User: How does this 84-residue minibinder sit on its target, a tRNA-(guanine-N1)-methyltransferase from Desulfitibacter, possibly just one domain of it?

Target sequence: MKVTDEKSLVEKVPFRAKIDGEPIIIIKVEDELFALHNQCPHLGCALHKGELEGYFLKCPCHDWIFDIRTGEFIDATEIKLPLYQTKIEEGTVYIFKEGRVD

Starting design: SRESLEEAFYRNFNRSRIRRLFGLAQYAAREGNLEIVRNFFRRLFPGDEELAEEMYRRALRAFREVPDGTPEEFRERFLAFLRQ

Predicted structure:
Amino acid sequence: MKVTDEKSLVEKVPFRAKIDGEPIIIIKVEDELFALHNQCPHLGCALHKGELEGYFLKCPCHDWIFDIRTGEFIDATEIKLPLYQTKIEEGTVYIFKEGRVD
Amino acid sequence: SRESLEEAFYRNFNRSRIRRLFGLAQYAAREGNLEIVRNFFRRLFPGDEELAEEMYRRALRAFREVPDGTPEEFRERFLAFLRQ
Repeated sequence: MKVTDEKSLVEKVPFRAKIDGEPIIIIKVEDELFALHNQCPHLGCALHKGELEGYFLKCPCHDWIFDIRTGEFIDATEIKLPLYQTKIEEGTVYIFKEGRVD
Repeated sequence: SRESLEEAFYRNFNRSRIRRLFGLAQYAAREGNLEIVRNFFRRLFPGDEELAEEMYRRALRAFREVPDGTPEEFRERFLAFLRQ
């Protein structure tokens, strides 16, 4: 799914998008892209409003912290945000659900 | 001892971690899987299963008294049970 041009992504600034009606964010860190669900599993707070330090995204509502590389809650790795595959082709960013071969 | 458990509390639980733990307990209770909370304490106190279990038991007791409360109410109950 086409999401945006690569030039629209600012280092460490969450970019909001949707895939199949689900809210997602795309985060660029050191030329890598990370795409993940934009709702904290605790109570559904929007993660794009949180603080990012390195690879760690802190939910603004109840301080839950997620590693954007794995989606894992740092205090309980049993809890994971859905991640999405990313691909850049000719300056365009695409996002796919994980587990797809295509 | 009580002092040992209370010392572990002050070394490891700032306001943010208390807020995260309280939320974790609420989540785990809704999912019917309190083992997640036990595992949190195991990760926090690696190599000391007795301490982890004692901290877990008191946190769970505190949570059960104020499951709909605030993180601060939870904190006060948790600390009170650690002193017992």

Reply: The structures and binding effects here are all computed, not measured in a laboratory. The binder lays helices 2 and 3 against a target strand and nearby loops. Its Arg20 rests on the target's Asp63, Trp64 and Phe73 and forms a salt bridge with Asp75. Binder Arg19 and Arg43 pair with target Asp63 and Glu78, while binder Leu24, Tyr27 and Phe40 add packing.

User: The first round puts glutamine in place of the binder's Arg20, alanine in place of Leu24, valine in place of Tyr27 and proline in place of Arg30. What does that do to binding?

Reply: It greatly weakens predicted binding, leaving no reliable pose. The original residues at 20, 24 and 27 all cover the target's Trp64, and Arg30 hydrogen-bonds to its His42 backbone. Smaller side chains probably strip that cover, and proline may disturb the helix.

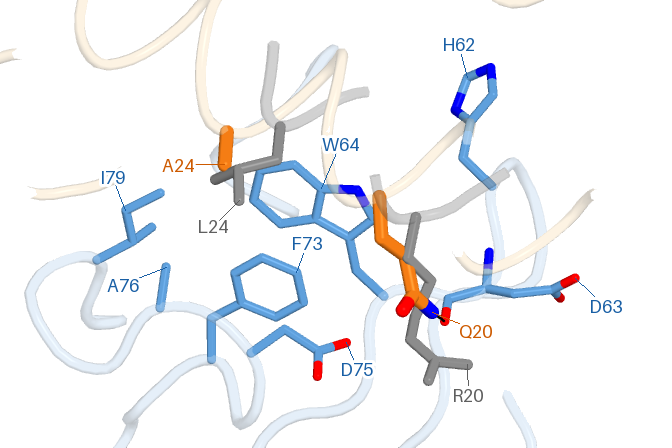
Glutamine for Arg20 and alanine for Leu24 near target Trp64, Phe73 and Asp75, with old side chains gray, new ones orange and target residues blue. Throughout, dashed lines are the polar contacts of just the one model drawn; the discussion ignores those that don't recur across predictions.

User: With proline in place of Leu5, serine in place of Gly23 and leucine in place of Glu65, is the variant predicted to bind less well than the starting design?

Reply: No, it is predicted to bind better and becomes the working design. Gly23 only grazes the target, whereas serine packs against its His42 and His62 and hydrogen-bonds to Trp64. Binder Tyr27 shifts from target Pro41 to His42, and binder Gln26 and Arg20 lose hydrogen bonds. A small polar group plausibly fills a gap, though the edits at 5 and 65, which make no lasting contact, may contribute.

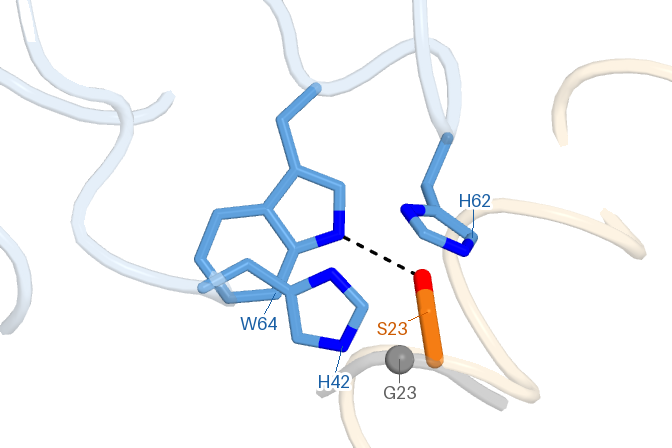
Serine for Gly23 beside target His42, His62 and Trp64.

User: Is weaker binding expected with glutamate in place of Ser16, leucine in place of Arg20 and tryptophan in place of Arg43?

Reply: Yes, far weaker binding is predicted, with no dependable pose. The old residues engage the target's Asp63, Asp75 and Glu78. Removing positive charges and adding a negative one likely suits this acidic surface poorly.

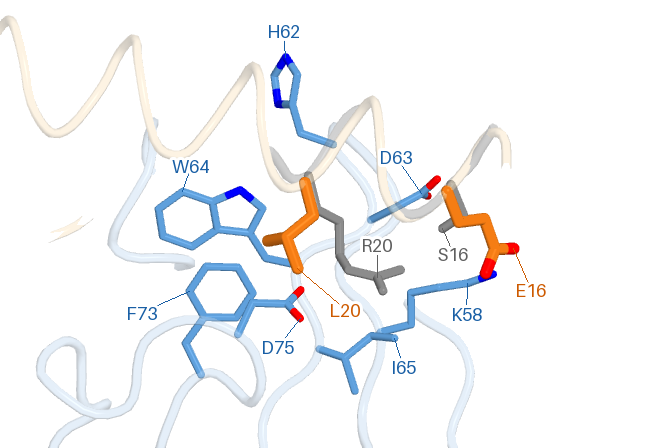
Leucine for Arg20 and glutamate for Ser16, laid onto the earlier pose, near target Asp63 and Asp75.

User: What comes of phenylalanine in place of Arg17, lysine in place of both Arg19 and Arg20, and arginine in place of Tyr27?

Reply: Predicted binding drops sharply, and the placement becomes uncertain. Lysine keeps the charge but lacks arginine's flat, multiply hydrogen-bonding tip. Shape may therefore matter, though Tyr27's ring, packed on the target's His42, Trp64 and Ile79, disappears too.

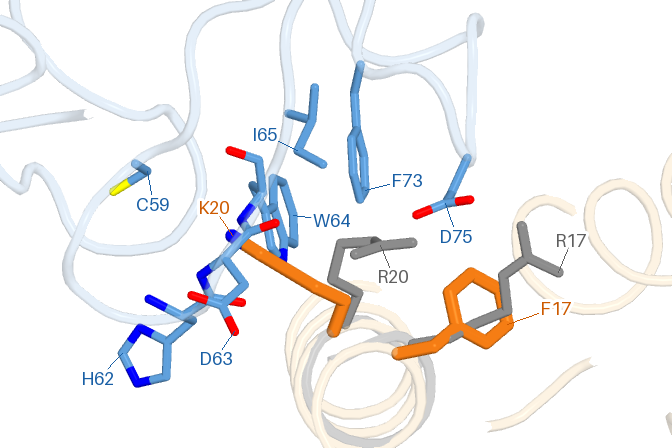
Lysine for Arg20 and phenylalanine for Arg17, laid onto the earlier pose, near target Trp64 and Asp75.

User: Take phenylalanine in place of Tyr10, proline in place of Arg15, leucine in place of Ile36 and alanine in place of Glu50. Is this variant predicted to bind less well than the working design?

Reply: No, modelled binding improves, and these edits are carried forward. Ile36 merely brushes the target's Ala76 and Glu78, while leucine packs on Glu78, perhaps because it branches farther from the backbone. Binder Leu24 loses its packing on target Trp64. The other edited positions have no persistent target contact, and no single edit can take the credit.

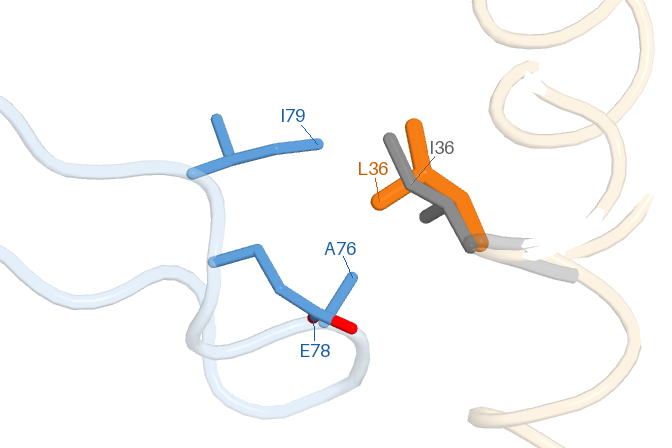
Leucine for Ile36 beside target Ala76, Glu78 and Ile79.

User: Would one anticipate a loss with glutamate in place of Arg19 and threonine in place of both Arg20 and Phe40?

Reply: Yes, a large loss is predicted. The salt bridges to the target's Asp63 and Asp75 vanish. Thr20 packs only on target Phe73, and Thr40 hardly reaches Asp75, where the ring lay. Threonine seems too short, and Asp63 probably repels the glutamate.

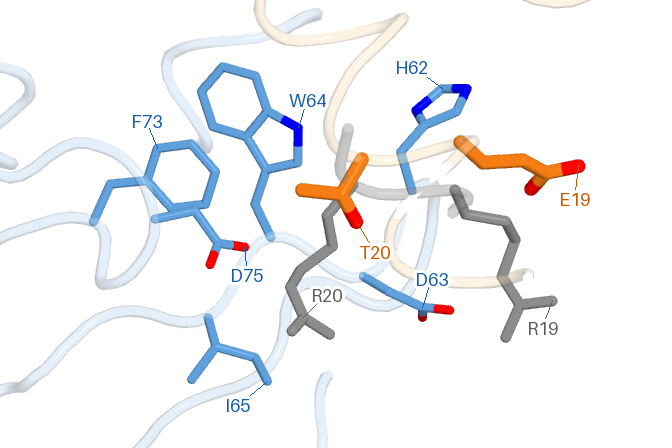
Threonine for Arg20 and glutamate for Arg19 near target Asp63, Phe73 and Asp75.

User: What do leucine in place of Phe9, methionine in place of Ile18 and alanine in place of Glu73 do to binding?

Reply: They weaken it in the prediction. None of these positions holds a target contact before or after, so the contacts offer no explanation.

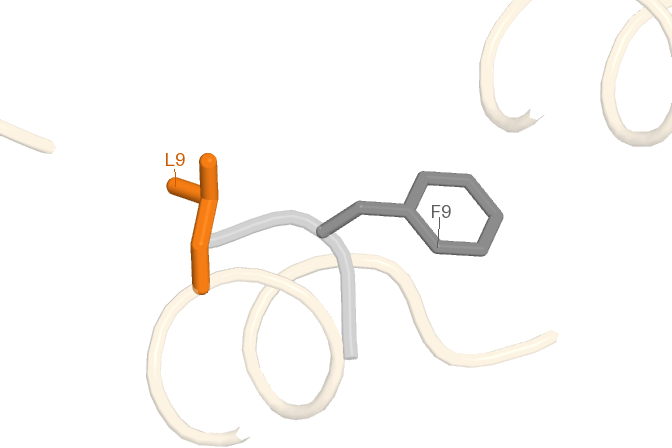
Leucine for Phe9, with no target residue close enough to draw.

User: Is modelled binding poorer with glutamate in place of Ser23, phenylalanine in place of Leu24, asparagine in place of Arg30 and alanine in place of Phe40?

Reply: Yes, it is predicted to be much poorer, with no settled pose. Ser23 and Leu24 sit against the target's His62 and Ala76, so larger residues may crowd the interface. The shorter ones at 30 and 40 may no longer reach target His42 and Asp75.

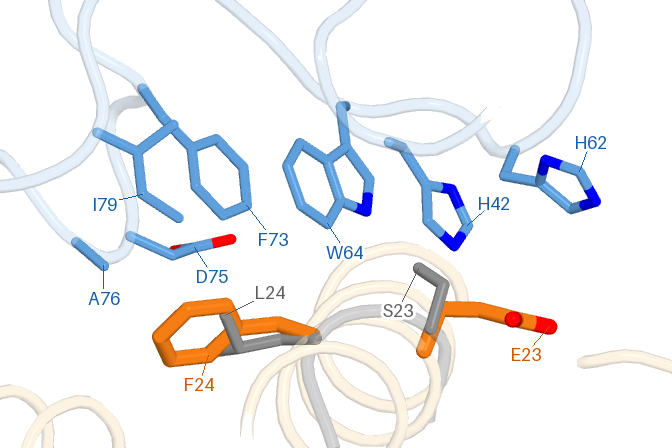
Phenylalanine for Leu24 and glutamate for Ser23 near target His62, Trp64 and Ala76.

User: Is weaker binding predicted with arginine in place of Ser16, methionine in place of Arg19 and histidine in place of Arg43?

Reply: Yes, far weaker binding is expected. Arg16 takes over the salt bridge to the target's Asp63, but Met19 and His43 make no steady contact, so Arg43's hold on target Thr77 and Glu78 is gone. Binder Arg20 also slips off target Ile65 and Phe73. The relocated charge apparently cannot offset these losses.

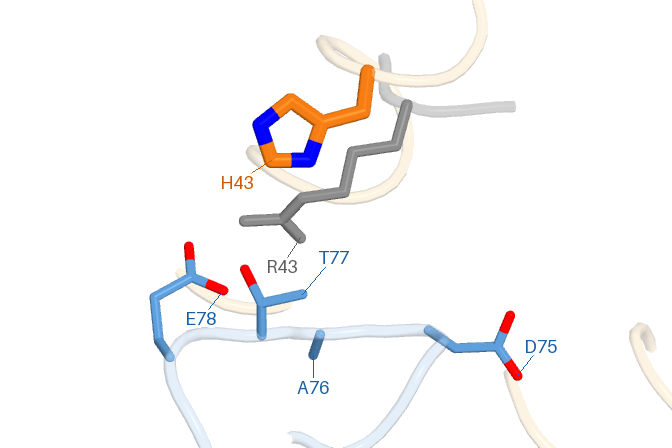
Histidine for Arg43 near target Thr77 and Glu78.

User: What is the effect of valine in place of Arg19, methionine in place of Arg20, leucine in place of Tyr27 and glycine in place of Asn39?

Reply: Computed binding falls steeply, and no trustworthy pose emerges. These side chains cannot supply the salt bridges to the target's Asp63 and Asp75, or Asn39's hydrogen bond to its Glu78. Hydrophobic packing alone seems insufficient.

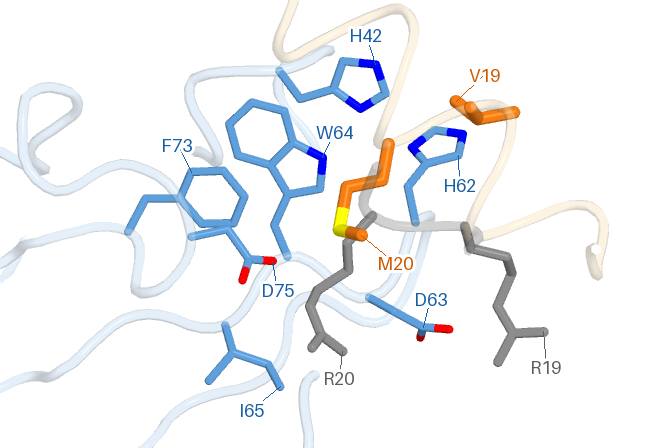
Methionine for Arg20 and valine for Arg19 near target Asp63, Trp64 and Asp75.

User: Is a variant with methionine in place of Arg19, serine in place of Leu36 and tyrosine in place of Phe40 expected to bind less well?

Reply: Yes, less well by prediction. Met19 trades the salt bridge with the target's Asp63 for packing on His62, Ser36 scarcely meets target Glu78, and binder Arg20 leaves target Phe73. Tyr40 still lies on target Asp75, which suggests the cost arises elsewhere.

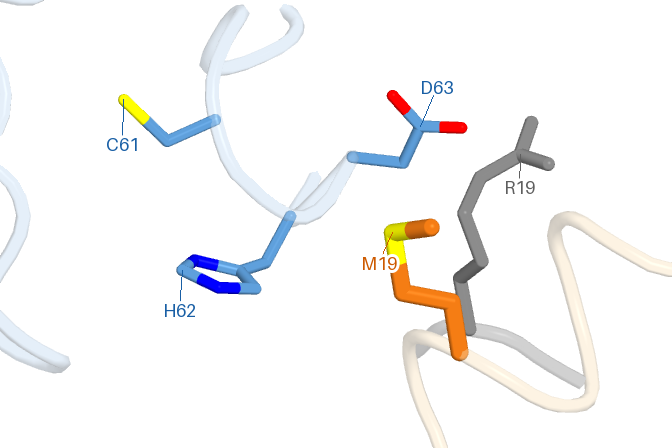
Methionine for Arg19 beside target Cys61, His62 and Asp63.

User: Would one anticipate a drop in computed binding with arginine in place of Pro15, glycine in place of Ser23 and isoleucine in place of Leu36?

Reply: Yes, weaker binding is predicted when these starting residues are restored. Position 23 loses its hydrogen bond to the target's Trp64 and its packing on His62, and position 36 only skims target Glu78, although binder Leu24 and Tyr27 regain some packing. This supports the reverted edits as a group without separating them.

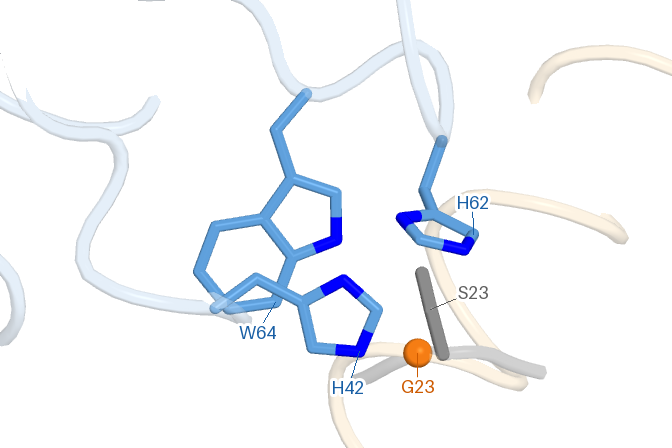
Glycine for Ser23 beside target His42, His62 and Trp64.

User: How does binding respond to glycine in place of Arg2, alanine in place of Arg58 and asparagine in place of Asp68?

Reply: It is predicted to weaken. These loop and helix 4 positions have no stable contact with the target in either form, so the cause is unclear.

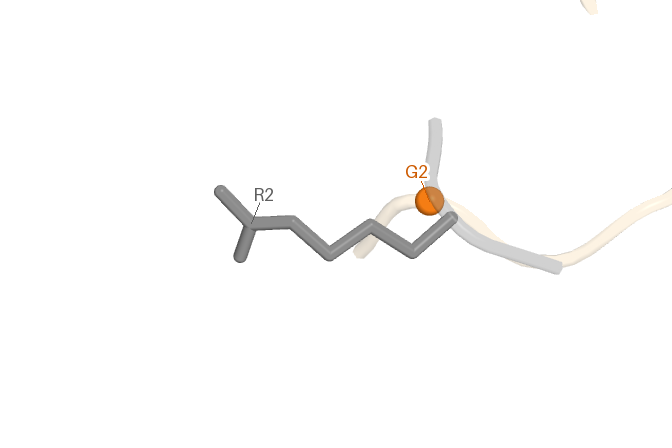
Glycine for Arg2, with no target residue near enough to show.

User: With arginine in place of Ser16, glutamate in place of Leu24 and threonine in place of Phe40, is the design predicted to bind less well?

Reply: Yes, far less well in the model, which finds no convincing pose. Leu24 and Phe40 pack on the target's Ala76 and Asp75. Glutamate probably buries a charge near that acidic loop, while threonine removes the ring covering it.

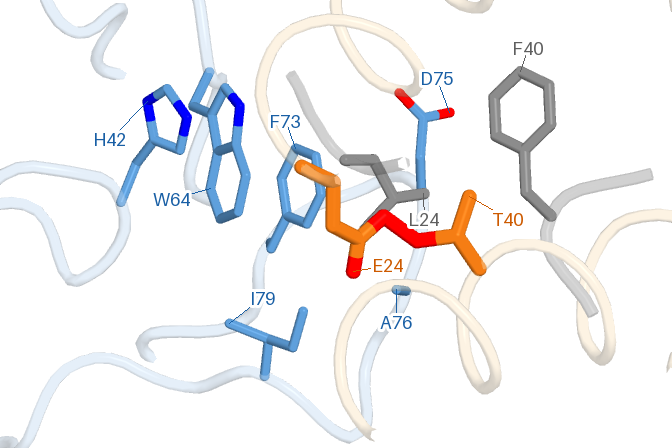
Glutamate for Leu24 and threonine for Phe40 near target Asp75 and Ala76.

User: Would one anticipate a decline with leucine in place of Arg19, glutamine in place of Arg20 and arginine in place of Phe40?

Reply: Yes, a steep one is expected. Leu19 packs on the target's His62 instead of pairing with Asp63. Gln20 touches Asp63 and hydrogen-bonds to its backbone, but misses target Trp64, Ile65 and Phe73. Arg40 now bridges to target Asp75, which apparently cannot replace Arg20's combination of charge and packing.

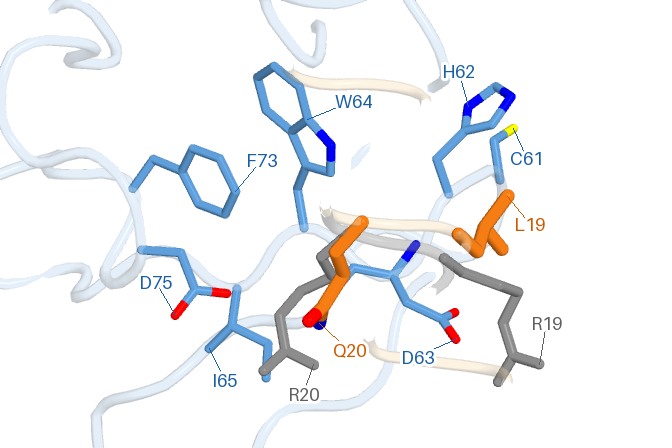
Glutamine for Arg20 and leucine for Arg19 near target His62, Asp63 and Trp64.

User: What do aspartate in place of Arg20, phenylalanine in place of Leu24 and histidine in place of Tyr27 do to binding?

Reply: They severely weaken predicted binding and leave the pose unresolved. Aspartate likely repels the target's Asp63 and Asp75, phenylalanine may crowd its Ala76, and histidine offers less surface to its Trp64 and Ile79.

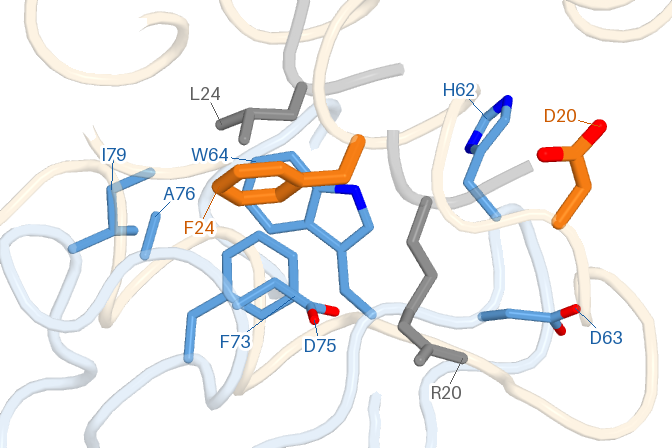
Aspartate for Arg20 and phenylalanine for Leu24, laid onto the earlier pose, near target Asp63, Asp75 and Ala76.

User: Which design comes out best overall?

Reply: The working design from the fifth round, which has a confidently modelled interface and is predicted to bind better than the start. It carries Pro5, Phe10, Pro15, Ser23, Leu36, Ala50 and Leu65.

Final design: SRESPEEAFFRNFNPSRIRRLFSLAQYAAREGNLELVRNFFRRLFPGDEALAEEMYRRALRAFRLVPDGTPEEFRERFLAFLRQ

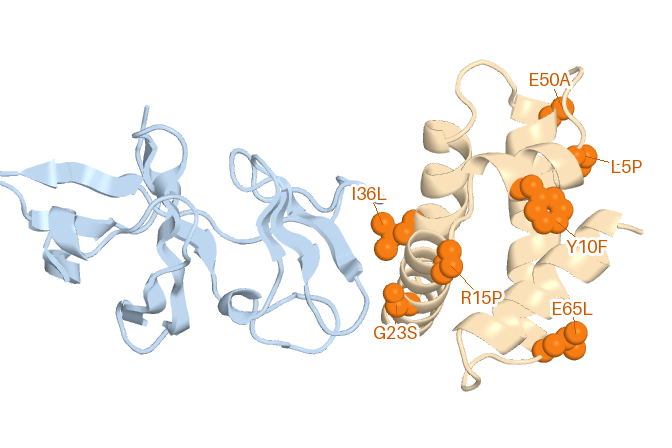
The final complex, with the target pale blue, the binder pale orange and side chains that differ from the start as orange spheres.

User: So what does this target want from a binder?

Reply: The predictions favor positive charges facing its acids: binder Arg19 at target Asp63, Arg43 at Glu78, and especially Arg20, which pairs with Asp75 while lying across Trp64, Ile65 and Phe73. They favor a small polar serine at binder position 23, leucines at 24 and 36, and aromatic rings at 27 and 40. Binder Ser16, Arg30 and Asn39 add hydrogen bonds.

They disfavor replacing those arginines, even with lysine, putting acids on helix 2's contact face, enlarging 23 or 24, and shrinking the rings. Positions away from the target cannot be assumed free to change either. Since every round combines edits, each single-position preference remains an inference.